Engineer: The target is the UPF0235 protein SAMN05444272_3700, and the binder is a nanobody, numbered sequentially along its chain.

Target sequence: MSGAAKPWRLSGDDILIDVRLTPKAAKDGVDGLEILSDGRPVLKARVRAVPEKGAANKALTQLMAKTLGLPKSAVALDSGSTSRLKTLRIANPDADTQAQLDALCAEPSS

Starting nanobody: EVQLVESGGGLVQAGGSLRLSCVASGISVETNLLAWYRQPPGNERDWVATIFKSLLAYADSVKGRFTVSRDNAKNTLYLQMNSLEPEDTATYYCWDWDNRIWGQGTLVTVSS

Predicted starting complex, target first:
Amino acid sequence: MSGAAKPWRLSGDDILIDVRLTPKAAKDGVDGLEILSDGRPVLKARVRAVPEKGAANKALTQLMAKTLGLPKSAVALDSGSTSRLKTLRIANPDADTQAQLDALCAEPSS
Amino acid sequence: EVQLVESGGGLVQAGGSLRLSCVASGISVETNLLAWYRQPPGNERDWVATIFKSLLAYADSVKGRFTVSRDNAKNTLYLQMNSLEPEDTATYYCWDWDNRIWGQGTLVTVSS
Repeated sequence: MSGAAKPWRLSGDDILIDVRLTPKAAKDGVDGLEILSDGRPVLKARVRAVPEKGAANKALTQLMAKTLGLPKSAVALDSGSTSRLKTLRIANPDADTQAQLDALCAEPSS
Repeated sequence: EVQLVESGGGLVQAGGSLRLSCVASGISVETNLLAWYRQPPGNERDWVATIFKSLLAYADSVKGRFTVSRDNAKNTLYLQMNSLEPEDTATYYCWDWDNRIWGQGTLVTVSS
């Protein structure tokens, strides 16, 4: 497997992935790779949930778990609780998890 | 061994144009997430442009003036710089996100 996922990286036994979250969207979804204004690559995601009392953060971790076919407990917020820029931690990823992340990042968001 | 080698820098008058090259070895410009950064004298490196497959992205300060492209047969990344301003004076670096490696840089000086 090629060594570097642009918005995601290994952290010990876990994966960290950088995400830009848009809350209050019409639909939940993972929209692919985006390059931020400072050049950082991130995975773009949208959730219907409002950005209050952690609701959007919870919706994001659940969306990511569902998208990767993982249990809800496998995905947690690592940082960015009050920021549009989040880092998620994926615990105990399996061999297919990295391939799935690469596939999500293969198409840039428009 | 992964190497990125920039060239094409030089002295150019404001309003002029310059094309930078970044020749890659040990990686593929076709598949890697590649970027141009620049470091003005005495300042931090700033992002300039990114290319990844069909994705092209530019910093606001260069949008409409700079174009990133690649030649897969030569394994080379390009930065076409038009309408140059003195504020574009910097050492320009190419960067490979996949391997997290910099080139050595090429100096661009824009005089008024």

How does it sit?

Analyst: All structures and outcomes here come from computation, with no experimental measurement. The nanobody's framework Trp47 lies against target Ile35 and Ser37 to Gly39, and its CDR2 also covers Ile35, reaching across to Pro108. CDR1 and CDR3 meet the target's N-terminal segment and Pro41.

Engineer: Take L33F. The binder's Leu33, in CDR1, rests against target Lys6 and Pro41. What does a ring do there?

Analyst: The mutant is predicted to bind far more weakly, and the starting design remains the incumbent. No reliable pose emerges, so I can only suggest that phenylalanine is too bulky.

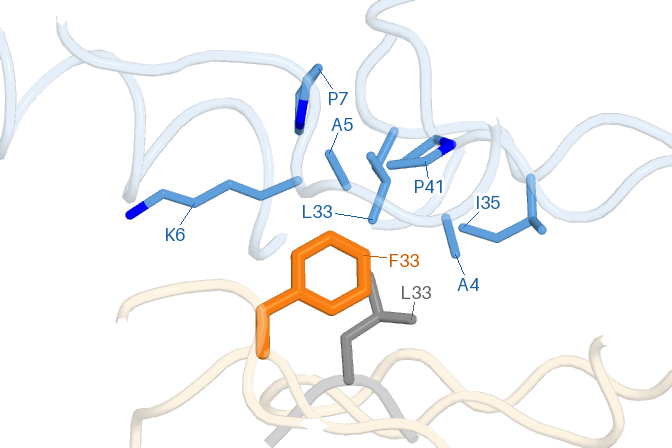
Close-up of L33F with target residues including Lys6, Ile35 and Pro41 in blue, the old side chain in gray and the new one in orange. Dashes in these pictures mark polar contacts in a single prediction; the text follows the consensus of the predictions, so the two can differ.

Engineer: What about D98G in CDR3? Asp98 touches target Ala4 and Lys6, forming a salt bridge with the lysine.

Analyst: Predicted affinity rises, and this becomes the incumbent. Gly98 only grazes target Gly3, Ala4 and Lys6. The binder's Leu33 and Phe52 trade target Lys6 for Ala5, and Phe52 adds Ala106. Removing the side chain may let the target's N-terminal segment settle differently, outweighing the salt bridge.

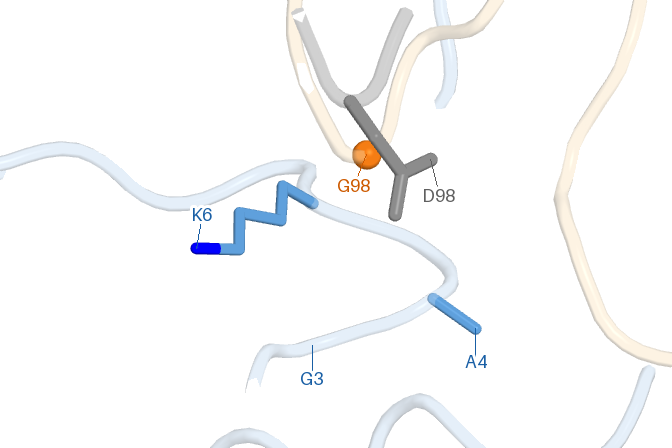
Close-up of D98G with target Gly3, Ala4 and Lys6.

Engineer: And T50S? Thr50, in CDR2, sits against target Ile35.

Analyst: That is predicted to stabilize the complex greatly, so it joins D98G in the incumbent. Ser50 hardly meets Ile35, but the binder's Leu33 now does, leaving the target's own Leu33. Binder Phe52 loses target Ala5, while binder Lys53 reaches Glu107 and the Gly98 backbone hydrogen-bonds to Lys6. Losing a methyl group probably gives the neighbours room to fit closer.

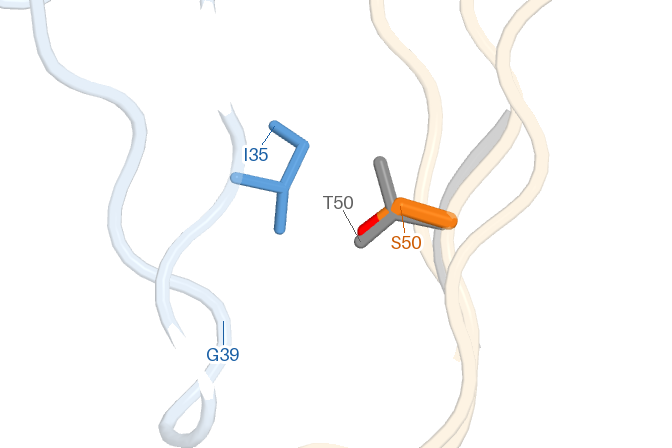
Close-up of T50S with target Ile35 and Gly39.

Engineer: Leu55 in CDR2 contacts target Ile35 and Pro108. How does L55D fare?

Analyst: It is expected to be a much weaker binder. Asp55 finds no lasting contact and the pose moves, with binder Trp47 losing Ile35 and binder Arg100 approaching the like-charged target Arg9. A carboxylate presumably suits this nonpolar patch poorly.

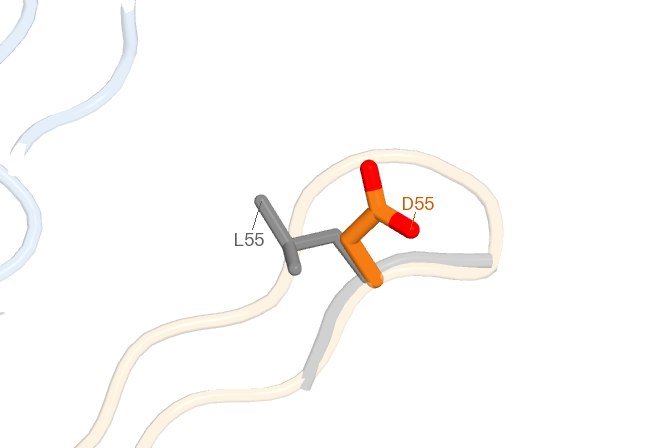
Close-up of L55D, with the earlier binder laid onto the mutant's pose.

Engineer: Nearby, the binder's Phe52 spans target Ala4, Leu33, Ala106, Glu107 and Pro108. What happens with F52L?

Analyst: Predicted affinity falls steeply. Leucine retains only target Leu33 and Pro108. The broad ring seems to bridge the target's two terminal segments in a way this smaller side chain cannot.

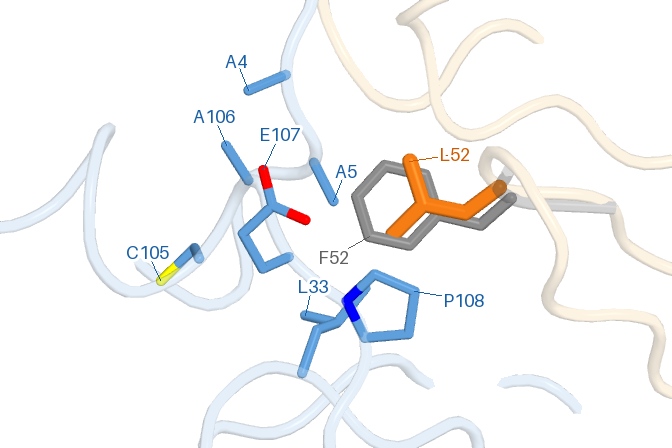
Close-up of F52L with target Ala4, Ala5, Leu33 and Cys105 to Pro108.

Engineer: Lys53, also in CDR2, hydrogen-bonds to the backbone of target Ala106 and makes a salt bridge with Glu107. What does K53L do?

Analyst: It is predicted to destabilize the complex severely. Leu53 lies against Ala106 but can form neither polar link, and binder Phe52 and Leu55 both lose target Pro108. The lysine likely holds the target's C-terminal segment against CDR2.

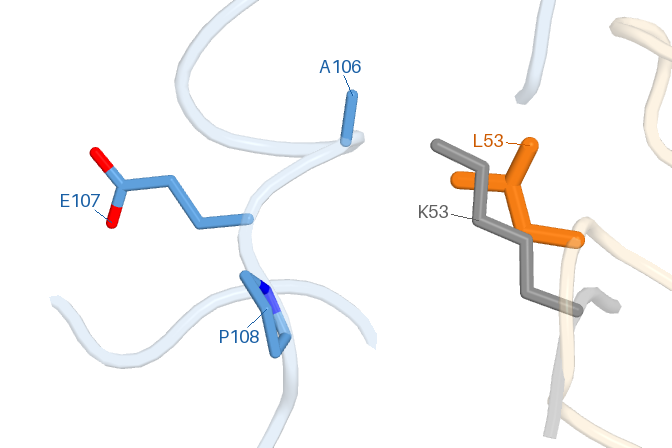
Close-up of K53L with target Ala106, Glu107 and Pro108.

Engineer: And K53R, replacing that same link to target Ala106 and Glu107 with another positive side chain?

Analyst: This mutant is predicted to bind much more weakly too. Arg53 merely brushes those residues. Charge alone appears insufficient, and lysine's length and compact tip may matter as well.

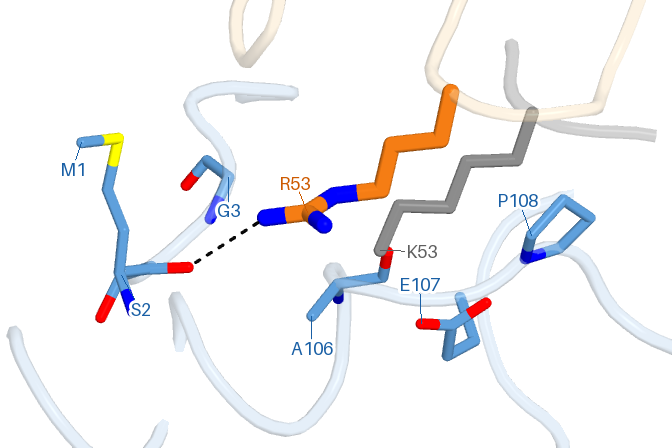
Close-up of K53R with target Met1 to Gly3 and Ala106 to Pro108.

Engineer: Back to the binder's Phe52, lying across target Ala4, Leu33 and Ala106 to Pro108. What about F52I?

Analyst: Predicted affinity drops sharply. Ile52 touches only target Ala5 and Leu33, and binder Lys53 loses its packing with Glu107. Since neither aliphatic replacement covers the same area, I infer that the ring's size and shape count.

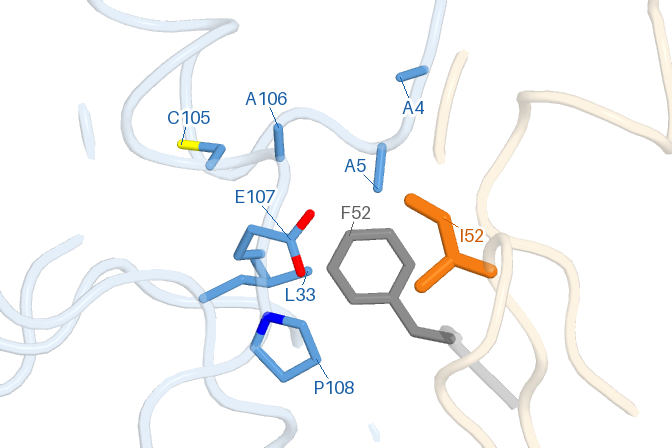
Close-up of F52I with target Ala4, Ala5, Leu33 and Cys105 to Pro108.

Engineer: In CDR3, Arg100 hydrogen-bonds to the backbone of target Lys6. What is the effect of R100P?

Analyst: It is predicted to destabilize the complex substantially. Pro100 makes no steady contact. The backbone hydrogen bonds from binder Leu33 to target Ala4 and from binder Gly98 to target Lys6 also vanish. Proline's constrained backbone may distort the loop.

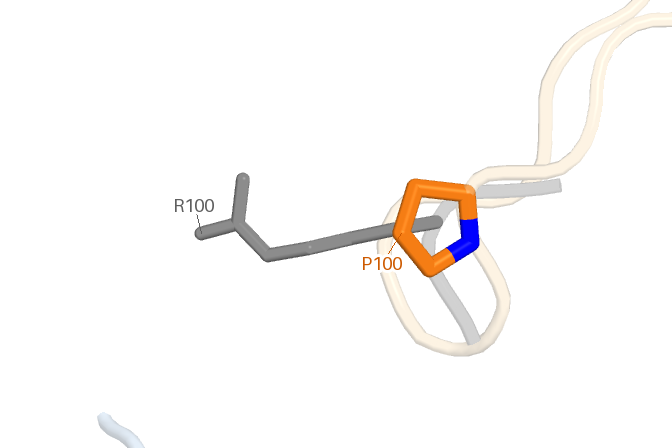
Close-up of R100P, with the earlier binder laid onto the mutant's pose.

Engineer: And R100L, at the same arginine bonded to the target's Lys6 backbone?

Analyst: The mutant is predicted to bind more tightly and becomes the incumbent, carrying D98G and T50S along. Leu100 nestles against Lys6. Binder Trp97 gains contact with target Ala5 and a backbone hydrogen bond to Lys6, while Gly98 pairs with the Ala4 backbone. Leucine probably suits the lysine's hydrocarbon stem, and it removes a positive charge from beside target Lys6 and Arg9.

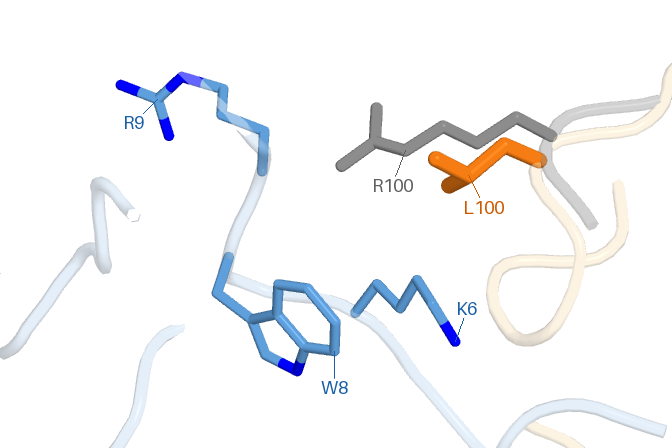
Close-up of R100L with target Lys6, Trp8 and Arg9.

Engineer: Ala57 in CDR2 touches target Ile35. How does A57M compare?

Analyst: It is expected to be a far weaker binder. Met57 reaches both Ile35 and Ser37, and binder Trp97 gains target Arg40. However, binder Trp47, Lys53 and Leu55 lose packing on target Ile35, Glu107 and Pro108, respectively. The longer side chain plausibly crowds its neighbours out of position.

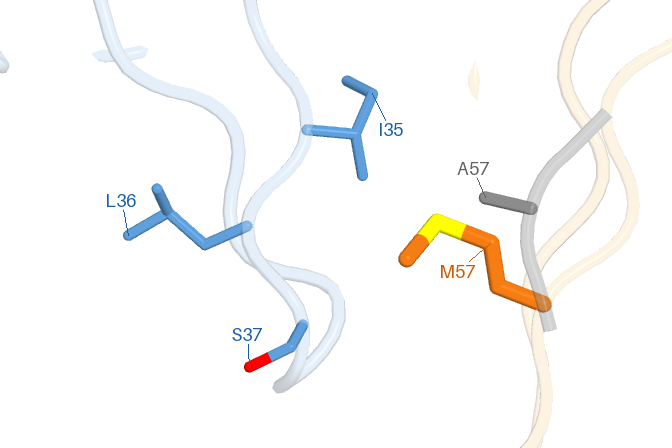
Close-up of A57M with target Ile35, Leu36 and Ser37.

Engineer: Asn32 in CDR1 lies against target Ala4. What about N32W?

Analyst: Predicted affinity falls. Trp32 spreads over target Ser2, Gly3 and Ala4, but binder Phe52 loses Ala4, Trp97 loses Ala5 and Leu100 loses Lys6. The large ring may pull that segment away from its other partners.

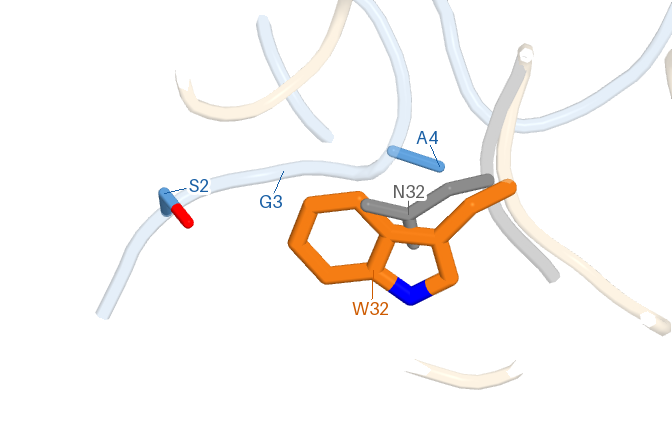
Close-up of N32W with target Ser2, Gly3 and Ala4.

Engineer: Gly26, also in CDR1, just skims target Met1. What does G26S do?

Analyst: Predicted affinity is essentially unchanged, and the incumbent keeps its glycine. Ser26 has no persistent target contact, which fits a position at the fringe of the interface.

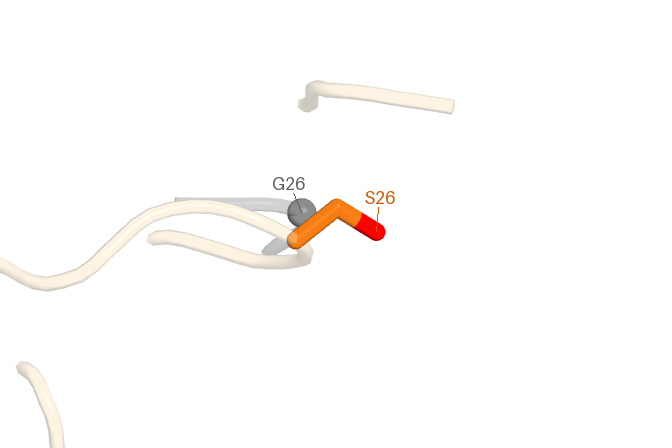
Close-up of G26S on the binder.

Engineer: The binder's Leu100 now rests on target Lys6. How about L100M?

Analyst: It is predicted to bind more weakly. Met100 does not hold a contact with the target. Being nonpolar is apparently not enough, and leucine's branched shape may fit Lys6 better than a flexible chain.

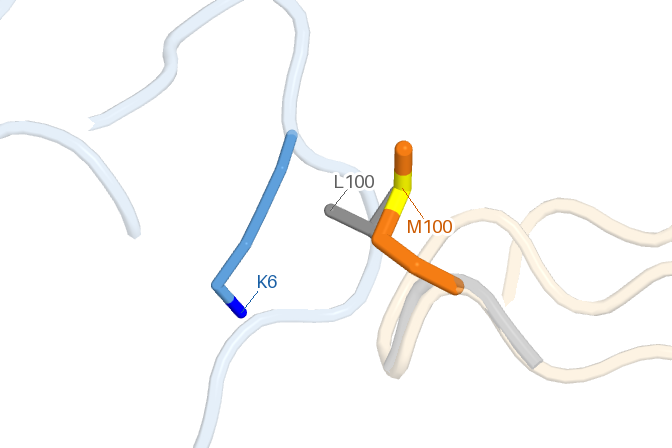
Close-up of L100M with target Lys6.

Engineer: Consider L33F in the present incumbent. The binder's Leu33 now touches target Ala5, Ile35 and Pro41, and its backbone hydrogen-bonds to that of Ala4.

Analyst: Again the mutant is expected to be a much weaker binder, and again its pose is too uncertain to read contacts from. Crowding is a reasonable guess in both backgrounds, but remains a guess.

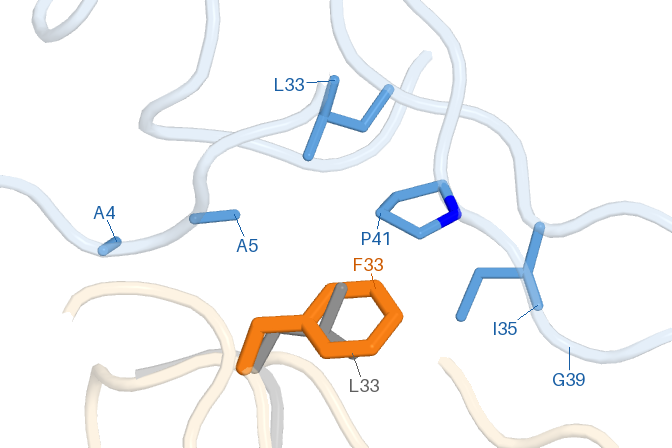
Close-up of L33F laid onto the earlier design's pose, with target residues including Ala4, Ala5, Ile35 and Pro41.

Engineer: The backbone of binder Gly98 hydrogen-bonds to target Ala4 and Lys6. What happens with G98M?

Analyst: That is predicted to destabilize the complex greatly. Met98 only glances off those residues. Binder Leu33 and Trp97 lose their backbone bonds to the target, and Phe52 loses Ala4. With aspartate also less favored than glycine, a side chain here probably obstructs the close approach of the two backbones.

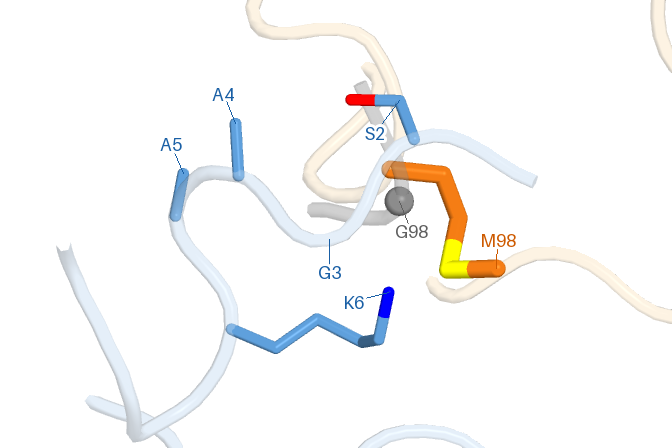
Close-up of G98M with target Ser2 to Lys6.

Engineer: Which design comes out best overall?

Analyst: The one carrying T50S, D98G and R100L. It is predicted to bind far more tightly than the start, and its interface is modelled with confidence.

Final nanobody: EVQLVESGGGLVQAGGSLRLSCVASGISVETNLLAWYRQPPGNERDWVASIFKSLLAYADSVKGRFTVSRDNAKNTLYLQMNSLEPEDTATYYCWDWGNLIWGQGTLVTVSS

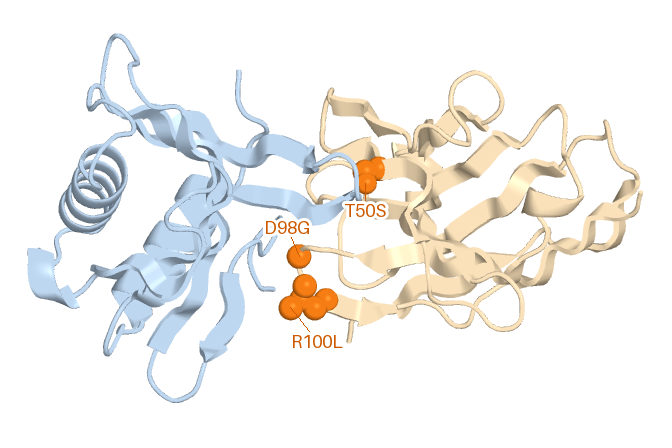
The whole final complex, with the target pale blue, the binder pale orange and the side chains that differ from the start as orange spheres.

Engineer: So what does this target want from a binder?

Analyst: The predictions favor close backbone pairing with target Ala4 and Lys6, supplied by binder Leu33, Trp97 and Gly98. That goes with glycine at 98 and leucine at 100, while binder Asn99 hydrogen-bonds to target Ser2.

Around target Ile35, they favor nonpolar cover from binder Leu33, Trp47 and Leu55, with small residues at 50 and 57 leaving room. Trp47 and Trp97 make extensive contacts, though neither is tested by an edit. At the target's Ala106 to Pro108, the preference is for the binder's aromatic Phe52 and for Lys53 paired with Glu107.

The predictions disfavor added bulk at binder positions 32, 33, 57 and 98, aspartate at 55, leucine or isoleucine at 52, and proline at 100. Even the conservative K53R and L100M lower predicted affinity, so shape appears to matter alongside charge and hydrophobicity.